# Reading a Charged Epitope: An Antibody Fv against Excisionase

How does an antibody grip a surface crowded with positive charge? The target here is excisionase from Leptotrichiaceae; excisionases are small DNA-binding proteins that help mobile genetic elements leave a host chromosome. The site combines arginines on a helix, a loop carrying both basic and acidic residues, and a strand that offers greasy side chains and open backbone. A binder needs acids for the arginines, a base for the lone acid, and apolar surface for the strand.

Target, excisionase: MKITLTVKEAAEFTKLGEQQIRVGLQRKILPFGIAIGKPSKTRKDFIVYRYHIPIKKVEDYMGIKYDDYLKNIV

Starting antibody, heavy chain (HC) then light chain (LC): VH: QVQLQESGPGLVKPSETLSLTCTVSGFSISGYDWSWIRQPPGKGLEWIGYISYDGSTYFHSPLKSRVTISVDTSKNQFSLKLSSVTAADTAVYYCAKISFRVGDSDEVPIQKAYWGQGTLVTVSS VL: DIQMTQSPSSLSASVGDRVTITCRASENIYDLLAWYQQKQGKAPKLLLYAADSLEDGVPSRFSGSGSGTDYTLTISSLQPEDFATYFCQHYFNKPPTFGQGTKLEIK

Predicted complex (target, then binder):
């Protein structure tokens, strides 16, 4: 059972840009997920971010169910 | 303390090769991106090119055919060569540690720029 | 390449004034913007990074704002030592490019 979205899936669902979502989660502007950063293993002075985007939070933001959204594009 | 110091000839004849070395102290050169930047007298900053943490290089397009940047990790140094110089290449040359994002990656730079003090190179007969 | 355009090219102001310098990128740089101060005969000094993050040791009268393509540097109360040229620089992708600079002169 799918419970989270990737940044790409969230961008497609919300019509926001992928980088807009990344920055919005990093700066805590967007309400539907979090950005988790840790130091890069290979590039010193870089942070690697991973994102946790619960489908339920994106649905609350959009006011529609993700499954209903998928039916309308397939 | 982290320091970058440019070294090389201050005077270069037209058509010859400008050659500079940046010595990095207080900081390992490995794992970072290293840039050369120049500033003609009374003018703005022009990024020349960089050598990346993985050894790849990128050069400002108008200079690309004349530029070589290399690294010597055993000496903690990186170098600039600019061939076939003219009076237009007269500038203060800076070495710098400047990080930047590559593509759509999830790696985001923490910008902690460090600059050398600069060295004037004059191209004159 | 992303082009960085600063405004104004120069300005004169008095000690104590609030000064604002703007920087426009030709495309969205997602807050990956640095501001530098360069005094005559010296290397540029990093003031701010990530659009609004103050570098260690930089006085709190310096601040940054903006997003997307439009960014500003503000000096809340100008001091005599702030007479310099200011550059913005993006580091969103390669090549990292600079604005043309803003020369700040004290009246």
């Amino acid at each position: 059972m799918k419970i989270t979205l990737t940044v790409k899936e969230a961008a497609e669902f919300t019509k926001l840009g992928e980088q807009q979502i990344r920055v919005g989660l990093q700066r805590k502007i967007l309400p539907f997920g979090i950005a988790i950063g840790k130091p890069s293993k290979t590039r010193k002075d870089f942070i690697v971010y991973r994102y946790h985007i619960p489908i339920k939070k994106v649905e609350d933001y959009m006011g529609i169910k993700y499954d209903d959204y998928l039916k309308n594009i397939v | 303390q982290v320091q970058l110091q440019e070294s090389g000839p201050g005077l270069v004849k037209p058509s010859e090769t400008l050659s500079l070395t940046c010595t990095v102290s207080g900081f390992s050169i490995s794992g970072y991106d290293w840039s050369w930047i120049r500033q003609p007298p009374g003018k703005g900053l022009e990024w020349i090119g960089y050598i990346s943490y993985d050894g790849s290089t990128y050069f400002h397009s108008p200079l690309k055919s004349r530029v070589t940047i290399s690294v010597d990790t055993s000496k903690n140094q990186f170098s600039l060569k600019l061939s076939s110089v003219t009076a237009a290449d007269t500038a203060v040359y800076y070495c710098a540690k400047i990080s930047f994002r590559v593509g759509d990656s999830d790696e985001v730079p923490i910008q902690k720029a460090y600059w050398g003090q600069g060295t004037l190179v004059t191209v004159s007969s | 390449d992303i082009q960085m355009t600063q405004s104004p090219s120069s300005l004169s102001a008095s000690v104590g004034d609030r000064v604002t310098i703007t920087c426009r990128a030709s495309e969205n740089i997602y807050d990956l913007l640095a501001w530098y101060q360069q005094k005559q005969g010296k290397a540029p000094k990093l003031l701010l990074y990530a659009a609004d993050s103050l570098e260690d040791g930089v006085p709190s009268r310096f601040s940054g704002s903006g997003s997307g393509t439009d960014y500003t540097l503000t000096i809340s109360s100008l001091q005599p030592e702030d007479f310099a040229t200011y550059f913005c620089q993006h580091y969103f992708n390669k090549p990292p490019t600079f604005g043309q600079g803003t020369k700040l002169e004290i009246k």

Residues are numbered sequentially along each chain. In the starting model, HC Asp106 pairs with target Arg22, HC Asp33 and HC Glu107 with Arg43, and LC Asp31 and LC Asp52 with Arg27. HC Lys97 answers Asp45. HC Val108 and HC Ile110 bond through their backbones to the strand and its approach, at Ile47 and Asp45.

Every structure and outcome below is computed, and no experiment has yet checked any of them. Each variant is compared with the incumbent, the best design so far, which at first is the starting antibody.

## 1. HC E107T + LC Y30W

Does HC E107T (CDR-H3) + LC Y30W (CDR-L1) weaken binding?

No, it is predicted to strengthen it, and both substitutions are carried forward. HC Glu107 has a salt bridge with target Arg43, a hydrogen bond to Ser40, and contact with Phe46 and Val48; HC Thr107 keeps only Phe46. LC Tyr30 lies against Gln19 and Val23, and LC Trp30 adds Gln20. The larger aromatic surface may outweigh the lost charge pair, though the two changes are not separated.

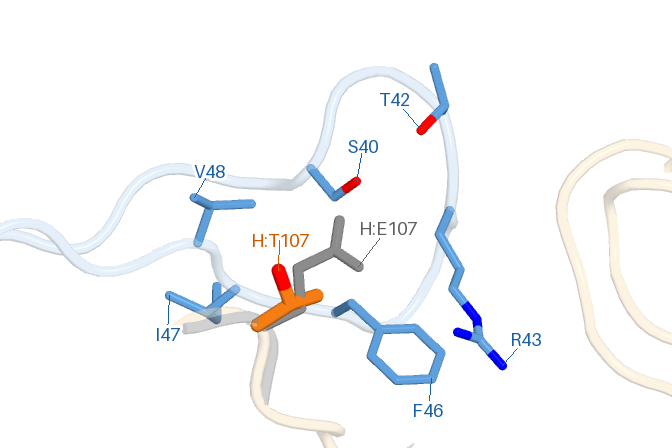
HC E107T in close-up, with the old side chain gray, the new one orange, and target residues including Arg43, Phe46 and Val48 blue. Each close-up shows one of several predicted models, with close polar atoms joined by dashes; only those that persist from model to model count as bonds in the text.

## 2. HC K97H + HC V102I

I wonder if you could help me understand the effect of HC K97H + HC V102I, both in CDR-H3, on how well the binder recognises the target.

Recognition is predicted to suffer badly, so the incumbent stays. HC Lys97 forms a salt bridge with target Asp45, and HC Val102 rests against Arg43. The model finds no trustworthy placement for the variant, so its new contacts cannot be read. Histidine is a less dependable positive charge than lysine, which may cost the pairing with Asp45; V102I is a milder change, but its share is unknown.

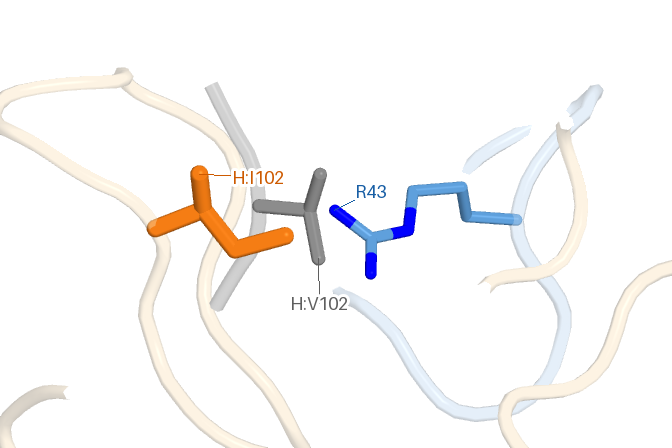
HC V102I in close-up, with target Arg43.

## 3. HC Y32N + LC W30F

Predict the outcome of HC Y32N (CDR-H1) + LC W30F (CDR-L1) on complex formation with the target.

Complex formation is predicted to be strongly disfavoured, and neither substitution is kept. In the incumbent, HC Tyr32 covers target Lys44 and Asp45, while LC Trp30 spans Gln19, Gln20 and Val23. The variant yields no reliable pose. Both changes shrink an aromatic contact surface, a plausible reason for the loss, but the pair cannot be divided.

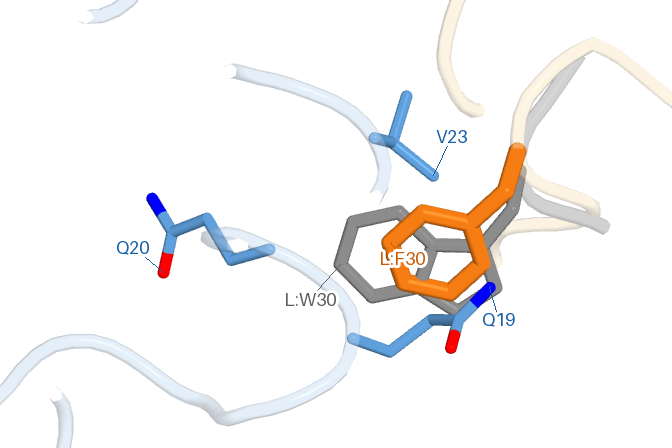
LC W30F in close-up, with target Gln19, Gln20 and Val23.

## 4. HC Y50F + HC K112P

Does HC Y50F (CDR-H2) + HC K112P (CDR-H3) weaken binding?

Yes, by a wide margin in the prediction, and the incumbent is unchanged. Both original residues sit at the margins: HC Tyr50 grazes target Arg43, and HC Lys112 grazes Asp45. The variant's placement is too uncertain to interpret. Proline restricts a loop's backbone, so K112P may disturb CDR-H3, but such slight contacts do not themselves account for so large a drop.

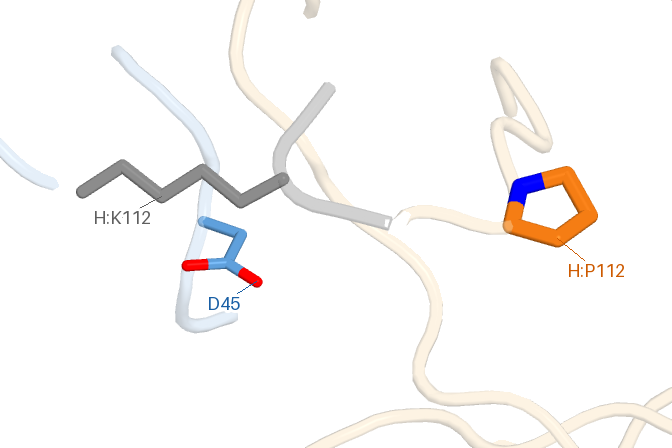
HC K112P in close-up, the variant laid onto the earlier design's pose, with target Asp45.

## 5. HC D33E + HC I110K

I wonder if you could help me understand the effect of HC D33E (CDR-H1) + HC I110K (CDR-H3) on how well the binder recognises the target.

Recognition is predicted to suffer severely; both substitutions are dropped. HC Asp33 pairs with target Arg43, and glutamate would retain that charge. HC Ile110 lies against Asp45 and Ile47 and bonds to Asp45 backbone to backbone. No dependable pose emerges for the variant. Placing a charged lysine where an apolar side chain meets Ile47 is the likelier problem, though this is inference.

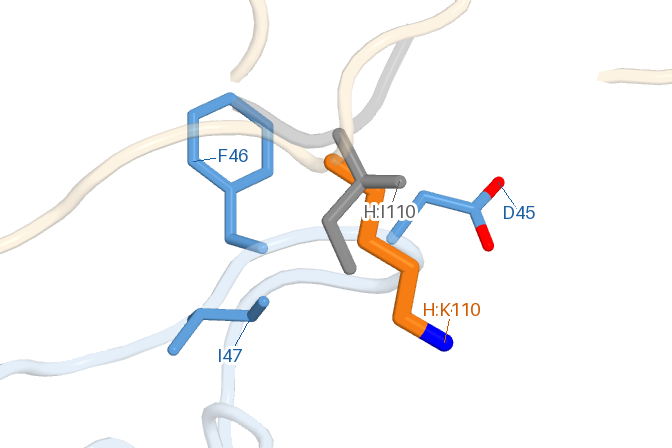
HC I110K in close-up, with target Asp45, Phe46 and Ile47.

## 6. HC I110V + LC W30T

Predict the outcome of HC I110V (CDR-H3) + LC W30T (CDR-L1) on complex formation with the target.

Complex formation is predicted to be disfavoured, and the incumbent stands. HC Val110 keeps the backbone bond to target Asp45 and the contact with Ile47, but no longer lies against Asp45. LC Thr30 still meets Gln19 and Val23 but loses Gln20. Both side chains are smaller, so reduced contact surface probably contributes; which one matters more is unresolved.

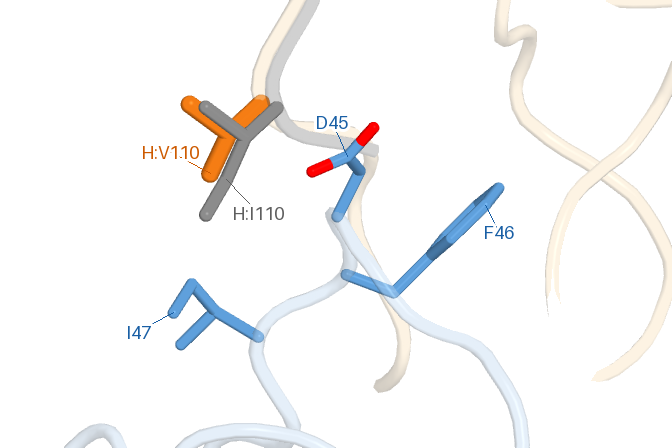
HC I110V in close-up, with target Asp45, Phe46 and Ile47.

## 7. HC Y32N + HC S105R

Does HC Y32N (CDR-H1) + HC S105R (CDR-H3) weaken binding?

Yes, it is predicted to do so greatly, and nothing is carried forward. HC Asn32 only grazes target Lys44 and loses Asp45. The neighbouring backbone bonds from HC Ser30 and HC Gly31 to Lys44 vanish as well. HC Ser105 rests against Arg22, whereas HC Arg105 finds no lasting contact, perhaps because like charges repel. HC Thr107 gains Val48, which evidently does not compensate.

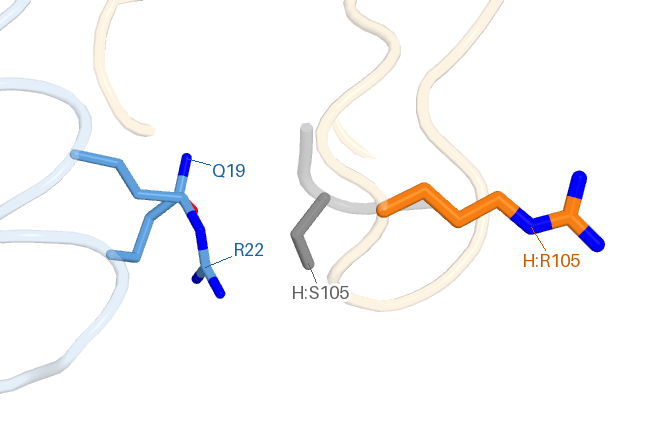
HC S105R in close-up, with target Gln19 and Arg22.

## 8. HC K112I + LC D31T

I wonder if you could help me understand the effect of HC K112I (CDR-H3) + LC D31T (CDR-L1) on how well the binder recognises the target.

Recognition is predicted to suffer, and the incumbent remains. LC Asp31 has a salt bridge with target Arg27; LC Thr31 has only a hydrogen bond to it. HC Ile112 gives up the slight contact with Asp45. The whole pose shifts: LC Trp30 gains Gly24 and Ile29, while CDR-H3 loses contacts with Phe46, Arg43 and Arg22. Replacing an acid beside an arginine with a neutral residue is a likely contributor.

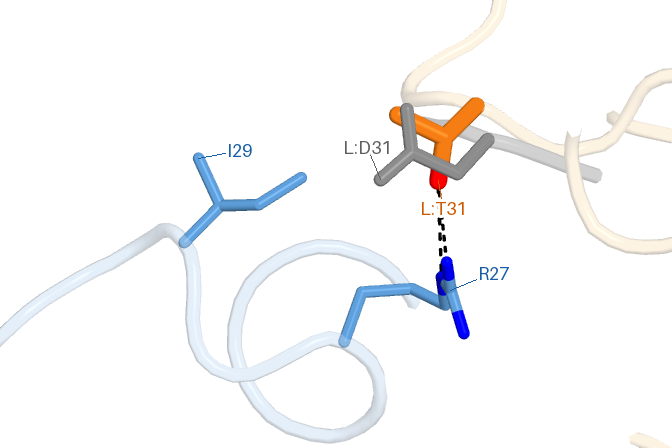
LC D31T in close-up, the old binder laid onto the new pose, with target Arg27 and Ile29.

## 9. HC Y32L + HC Y50R

Predict the outcome of HC Y32L (CDR-H1) + HC Y50R (CDR-H2) on complex formation with the target.

Complex formation is predicted to be heavily disfavoured, and both substitutions are discarded. HC Tyr32 covers target Lys44 and Asp45; HC Tyr50 has a marginal contact with Arg43. The variant has no pose firm enough to read. Leucine is apolar but not aromatic, and arginine at position 50 would bring positive charge towards Arg43. That second point may matter, but the pair hides each contribution.

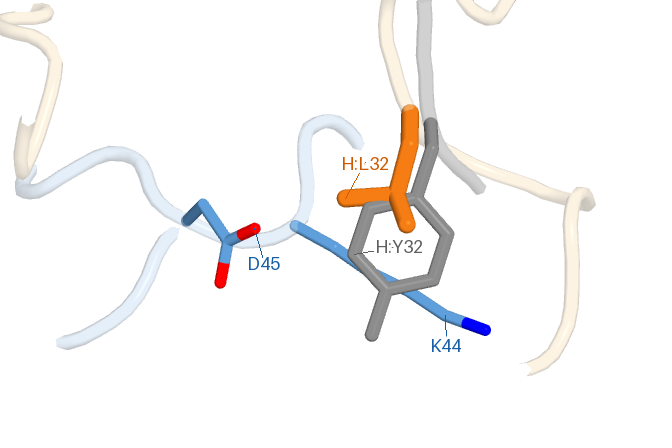
HC Y32L in close-up, with target Lys44 and Asp45.

## 10. HC G31L + HC D106Y

Does HC G31L (CDR-H1) + HC D106Y (CDR-H3) weaken binding?

Yes, and the predicted loss is large, so the incumbent is retained. HC Gly31 shares a backbone-to-backbone bond with target Lys44. HC Asp106 does two jobs: a salt bridge with Arg22 and a backbone-to-backbone bond with Tyr49. No credible arrangement is found for the variant. Tyrosine cannot supply the negative charge that Arg22 is paired with, which probably hurts, though G31L may also contribute.

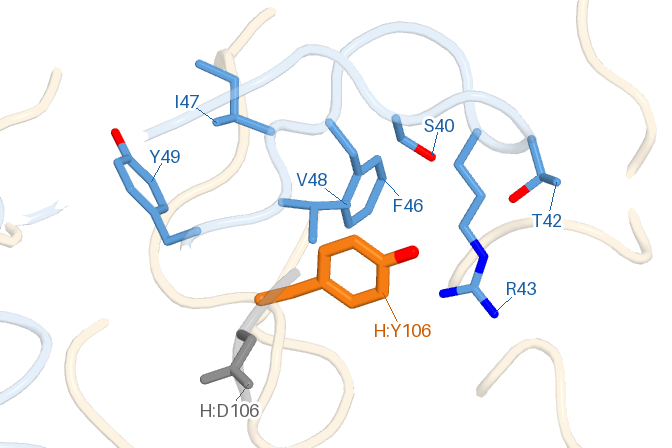
HC D106Y in close-up, with target residues including Arg43, Phe46, Ile47 and Tyr49.

## 11. HC P109L + LC W30Y

I wonder if you could help me understand the effect of HC P109L (CDR-H3) + LC W30Y (CDR-L1) on how well the binder recognises the target.

Recognition is predicted to suffer profoundly, and neither change is adopted. HC Pro109 rests against target Phe46, and LC Trp30 against Gln19, Gln20 and Val23. The model cannot place the variant convincingly. Leucine is apolar too, so lost greasiness does not explain the result; its greater backbone freedom might, but the contacts leave this open.

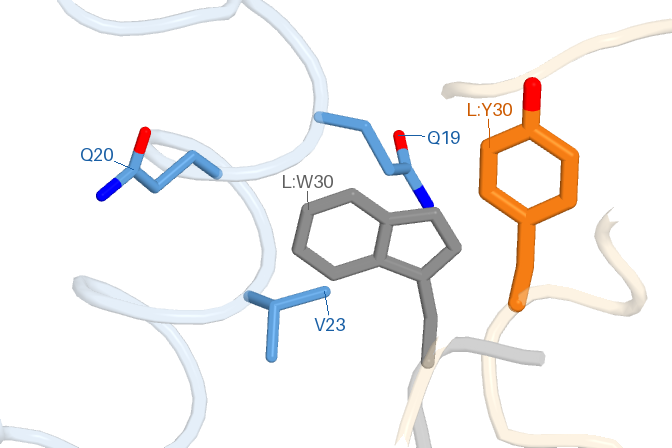
LC W30Y in close-up, with target Gln19, Gln20 and Val23.

## 12. HC Y50H + LC F92Q

Predict the outcome of HC Y50H (CDR-H2) + LC F92Q (CDR-L3) on complex formation with the target.

Complex formation is predicted to be favoured, and both substitutions join the incumbent. HC Tyr50 only grazes target Arg43, and LC Phe92 only grazes Gln19; HC His50 and LC Gln92 have no lasting contact at all. The listed contacts therefore do not explain the gain. The polar replacements may suit positions at the edge of the interface, but neither is tested alone.

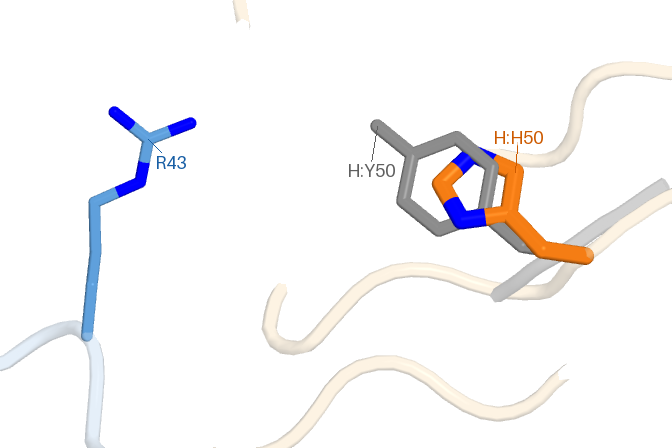
HC Y50H in close-up, with target Arg43.

## 13. HC G31D + LC W30Y

Does HC G31D (CDR-H1) + LC W30Y (CDR-L1) weaken binding?

Yes, it is predicted to, and the incumbent holds. HC Asp31 gains a salt bridge and side-chain contact with target Lys44, in place of glycine's backbone-to-backbone bond. LC Tyr30 keeps Gln19 and Val23 but loses Gln20. An added charge pair thus does not guarantee a better design. The smaller ring at LC position 30 may be part of the cost.

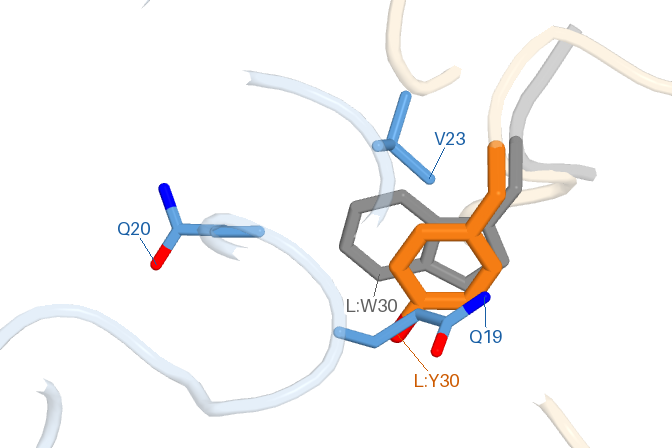
LC W30Y in close-up, with target Gln19, Gln20 and Val23.

## 14. HC D33K + HC P109L

I wonder if you could help me understand the effect of HC D33K (CDR-H1) + HC P109L (CDR-H3) on how well the binder recognises the target.

Recognition is predicted to suffer drastically, and both substitutions are rejected. In this incumbent HC Asp33 merely grazes target Phe46, while HC Pro109 lies against the same residue. The variant's pose is not reliable. Lysine adds positive charge near a basic patch, which probably does not help, but P109L is present too and the blame cannot be assigned.

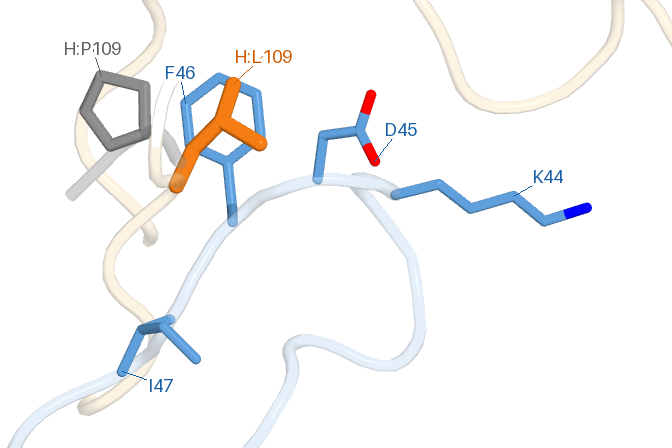
HC P109L in close-up, the variant laid onto the earlier design's pose, with target Lys44, Asp45, Phe46 and Ile47.

## 15. HC T107R + LC W30F

Predict the outcome of HC T107R (CDR-H3) + LC W30F (CDR-L1) on complex formation with the target.

Complex formation is predicted to be strongly disfavoured, and the incumbent is untouched. HC Thr107 touches target Phe46; HC Arg107 keeps that contact and adds Arg43, but there it sets one positive charge beside another. LC Phe30 retains Gln19 and Val23 and loses Gln20. Repulsion at Arg43 is a reasonable inference, with the smaller aromatic as a possible second cost.

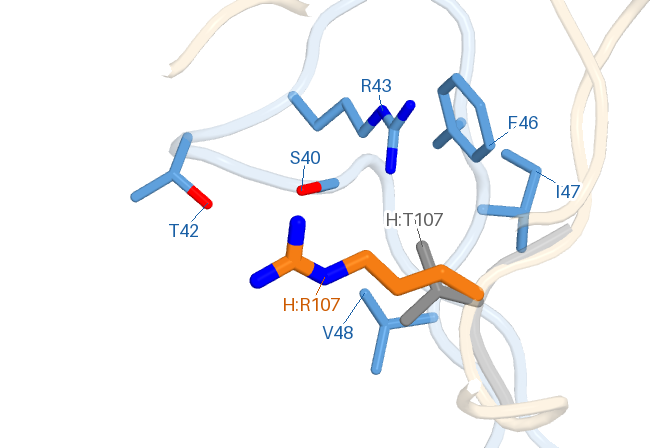
HC T107R in close-up, with target residues including Arg43, Phe46 and Val48.

## 16. HC F100I + HC S105A

Does HC F100I + HC S105A, both in CDR-H3, weaken binding?

No, it is predicted to strengthen it, and both substitutions are carried forward. HC Ile100 grazes target Phe46 just as HC Phe100 does, and HC Ala105 rests against Arg22 just as HC Ser105 does. With the contacts essentially unchanged, they do not explain the improvement, and the two changes are not separated.

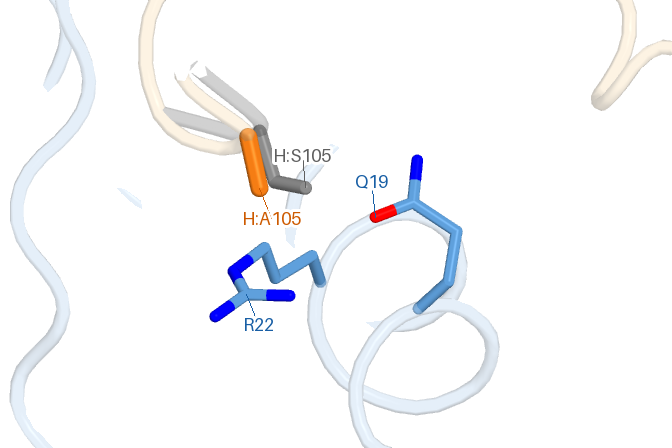
HC S105A in close-up, with target Gln19 and Arg22.

## 17. HC I100F + HC D104W

I wonder if you could help me understand the effect of HC I100F + HC D104W, both in CDR-H3, on how well the binder recognises the target.

Recognition is predicted to suffer greatly, so HC Ile100 and HC Asp104 stay. HC Phe100 grazes target Arg43 and Phe46, and HC Trp104 grazes Arg22, where HC Asp104 has no lasting contact. HC Asp33 gains a salt bridge with Arg43 while HC Tyr53 loses its hydrogen bond there. These modest exchanges do not explain so large a drop.

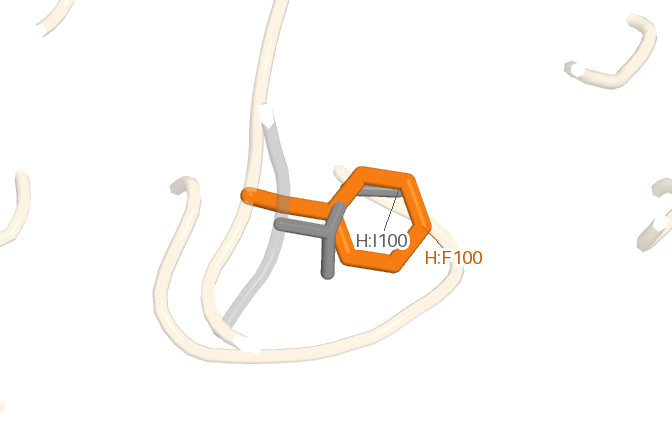
HC I100F in close-up; no target residue is close enough to be drawn.

## 18. HC K97N + HC D106V

Predict the outcome of HC K97N + HC D106V, both in CDR-H3, on complex formation with the target.

Complex formation is predicted to be heavily disfavoured, and the incumbent stands. HC Asn97 keeps a hydrogen bond to target Asp45 but not the salt bridge. HC Val106 keeps the backbone bond with Tyr49 and touches Arg22, but cannot pair with its charge. HC Asp33 gains a salt bridge with Arg43, while HC Tyr53 loses a hydrogen bond to it. Losing two charge pairs together likely outweighs that gain.

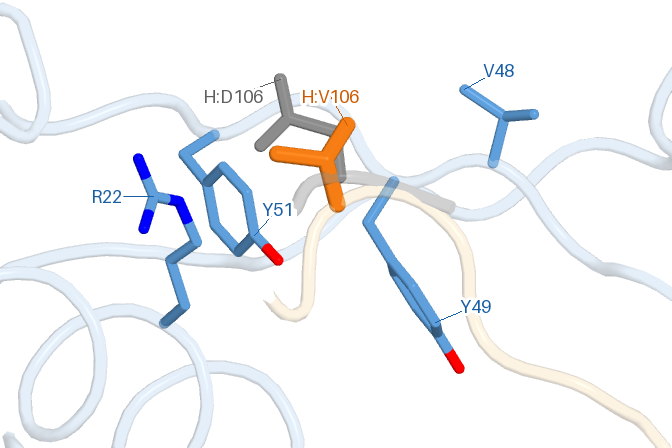
HC D106V in close-up, with target Arg22, Val48, Tyr49 and Tyr51.

## What this target wants from a binder

The best design overall is the variant from question 16. It carries HC Y50H + F100I + S105A + E107T and LC Y30W + F92Q, and is predicted to bind far better than the starting antibody.

Final design, heavy chain then light chain: VH: QVQLQESGPGLVKPSETLSLTCTVSGFSISGYDWSWIRQPPGKGLEWIGHISYDGSTYFHSPLKSRVTISVDTSKNQFSLKLSSVTAADTAVYYCAKISIRVGDADTVPIQKAYWGQGTLVTVSS VL: DIQMTQSPSSLSASVGDRVTITCRASENIWDLLAWYQQKQGKAPKLLLYAADSLEDGVPSRFSGSGSGTDYTLTISSLQPEDFATYFCQHYQNKPPTFGQGTKLEIK

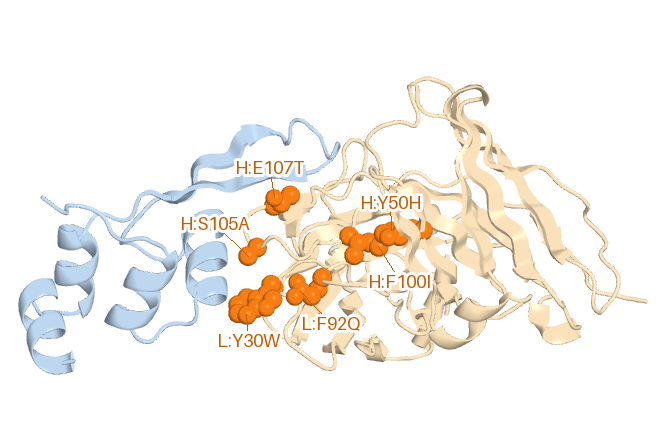
The whole final complex, with the target pale blue, the binder pale orange, and side chains that differ from the start shown as orange spheres.

The predictions favor matching charge at a few central points. HC Asp106 faces target Arg22, LC Asp31 and LC Asp52 face Arg27, and HC Lys97 faces Asp45. Every variant that replaces HC Asp106, HC Lys97 or LC Asp31 is predicted to do worse, although always with a second substitution present. LC Asp52 is never varied, so its importance rests on its contacts alone.

They also favor broad aromatic surface at two places: tryptophan at LC position 30, over Gln19, Gln20 and Val23, and tyrosine at HC position 32, over Lys44 and Asp45. No replacement of either improves on the incumbent, but none is tested alone. Against the strand, HC Ile110 and HC Pro109 look worth keeping as they are. Valine at 110 appears in a milder loss than lysine does, which suits an apolar site.

What should be avoided is extra positive charge facing the arginines: arginine at HC position 105 or 107 appears only in variants predicted to be much worse. Small, uncharged residues serve there in the final design. Nor is every charge pair worth having, since the best design gives up HC Glu107's bond with Arg43, and adding one to Lys44 accompanies a loss. Finally, the gains that include HC His50, LC Gln92 and HC Ile100 come with little visible change in contact, so they are better treated as observations to test than as rules.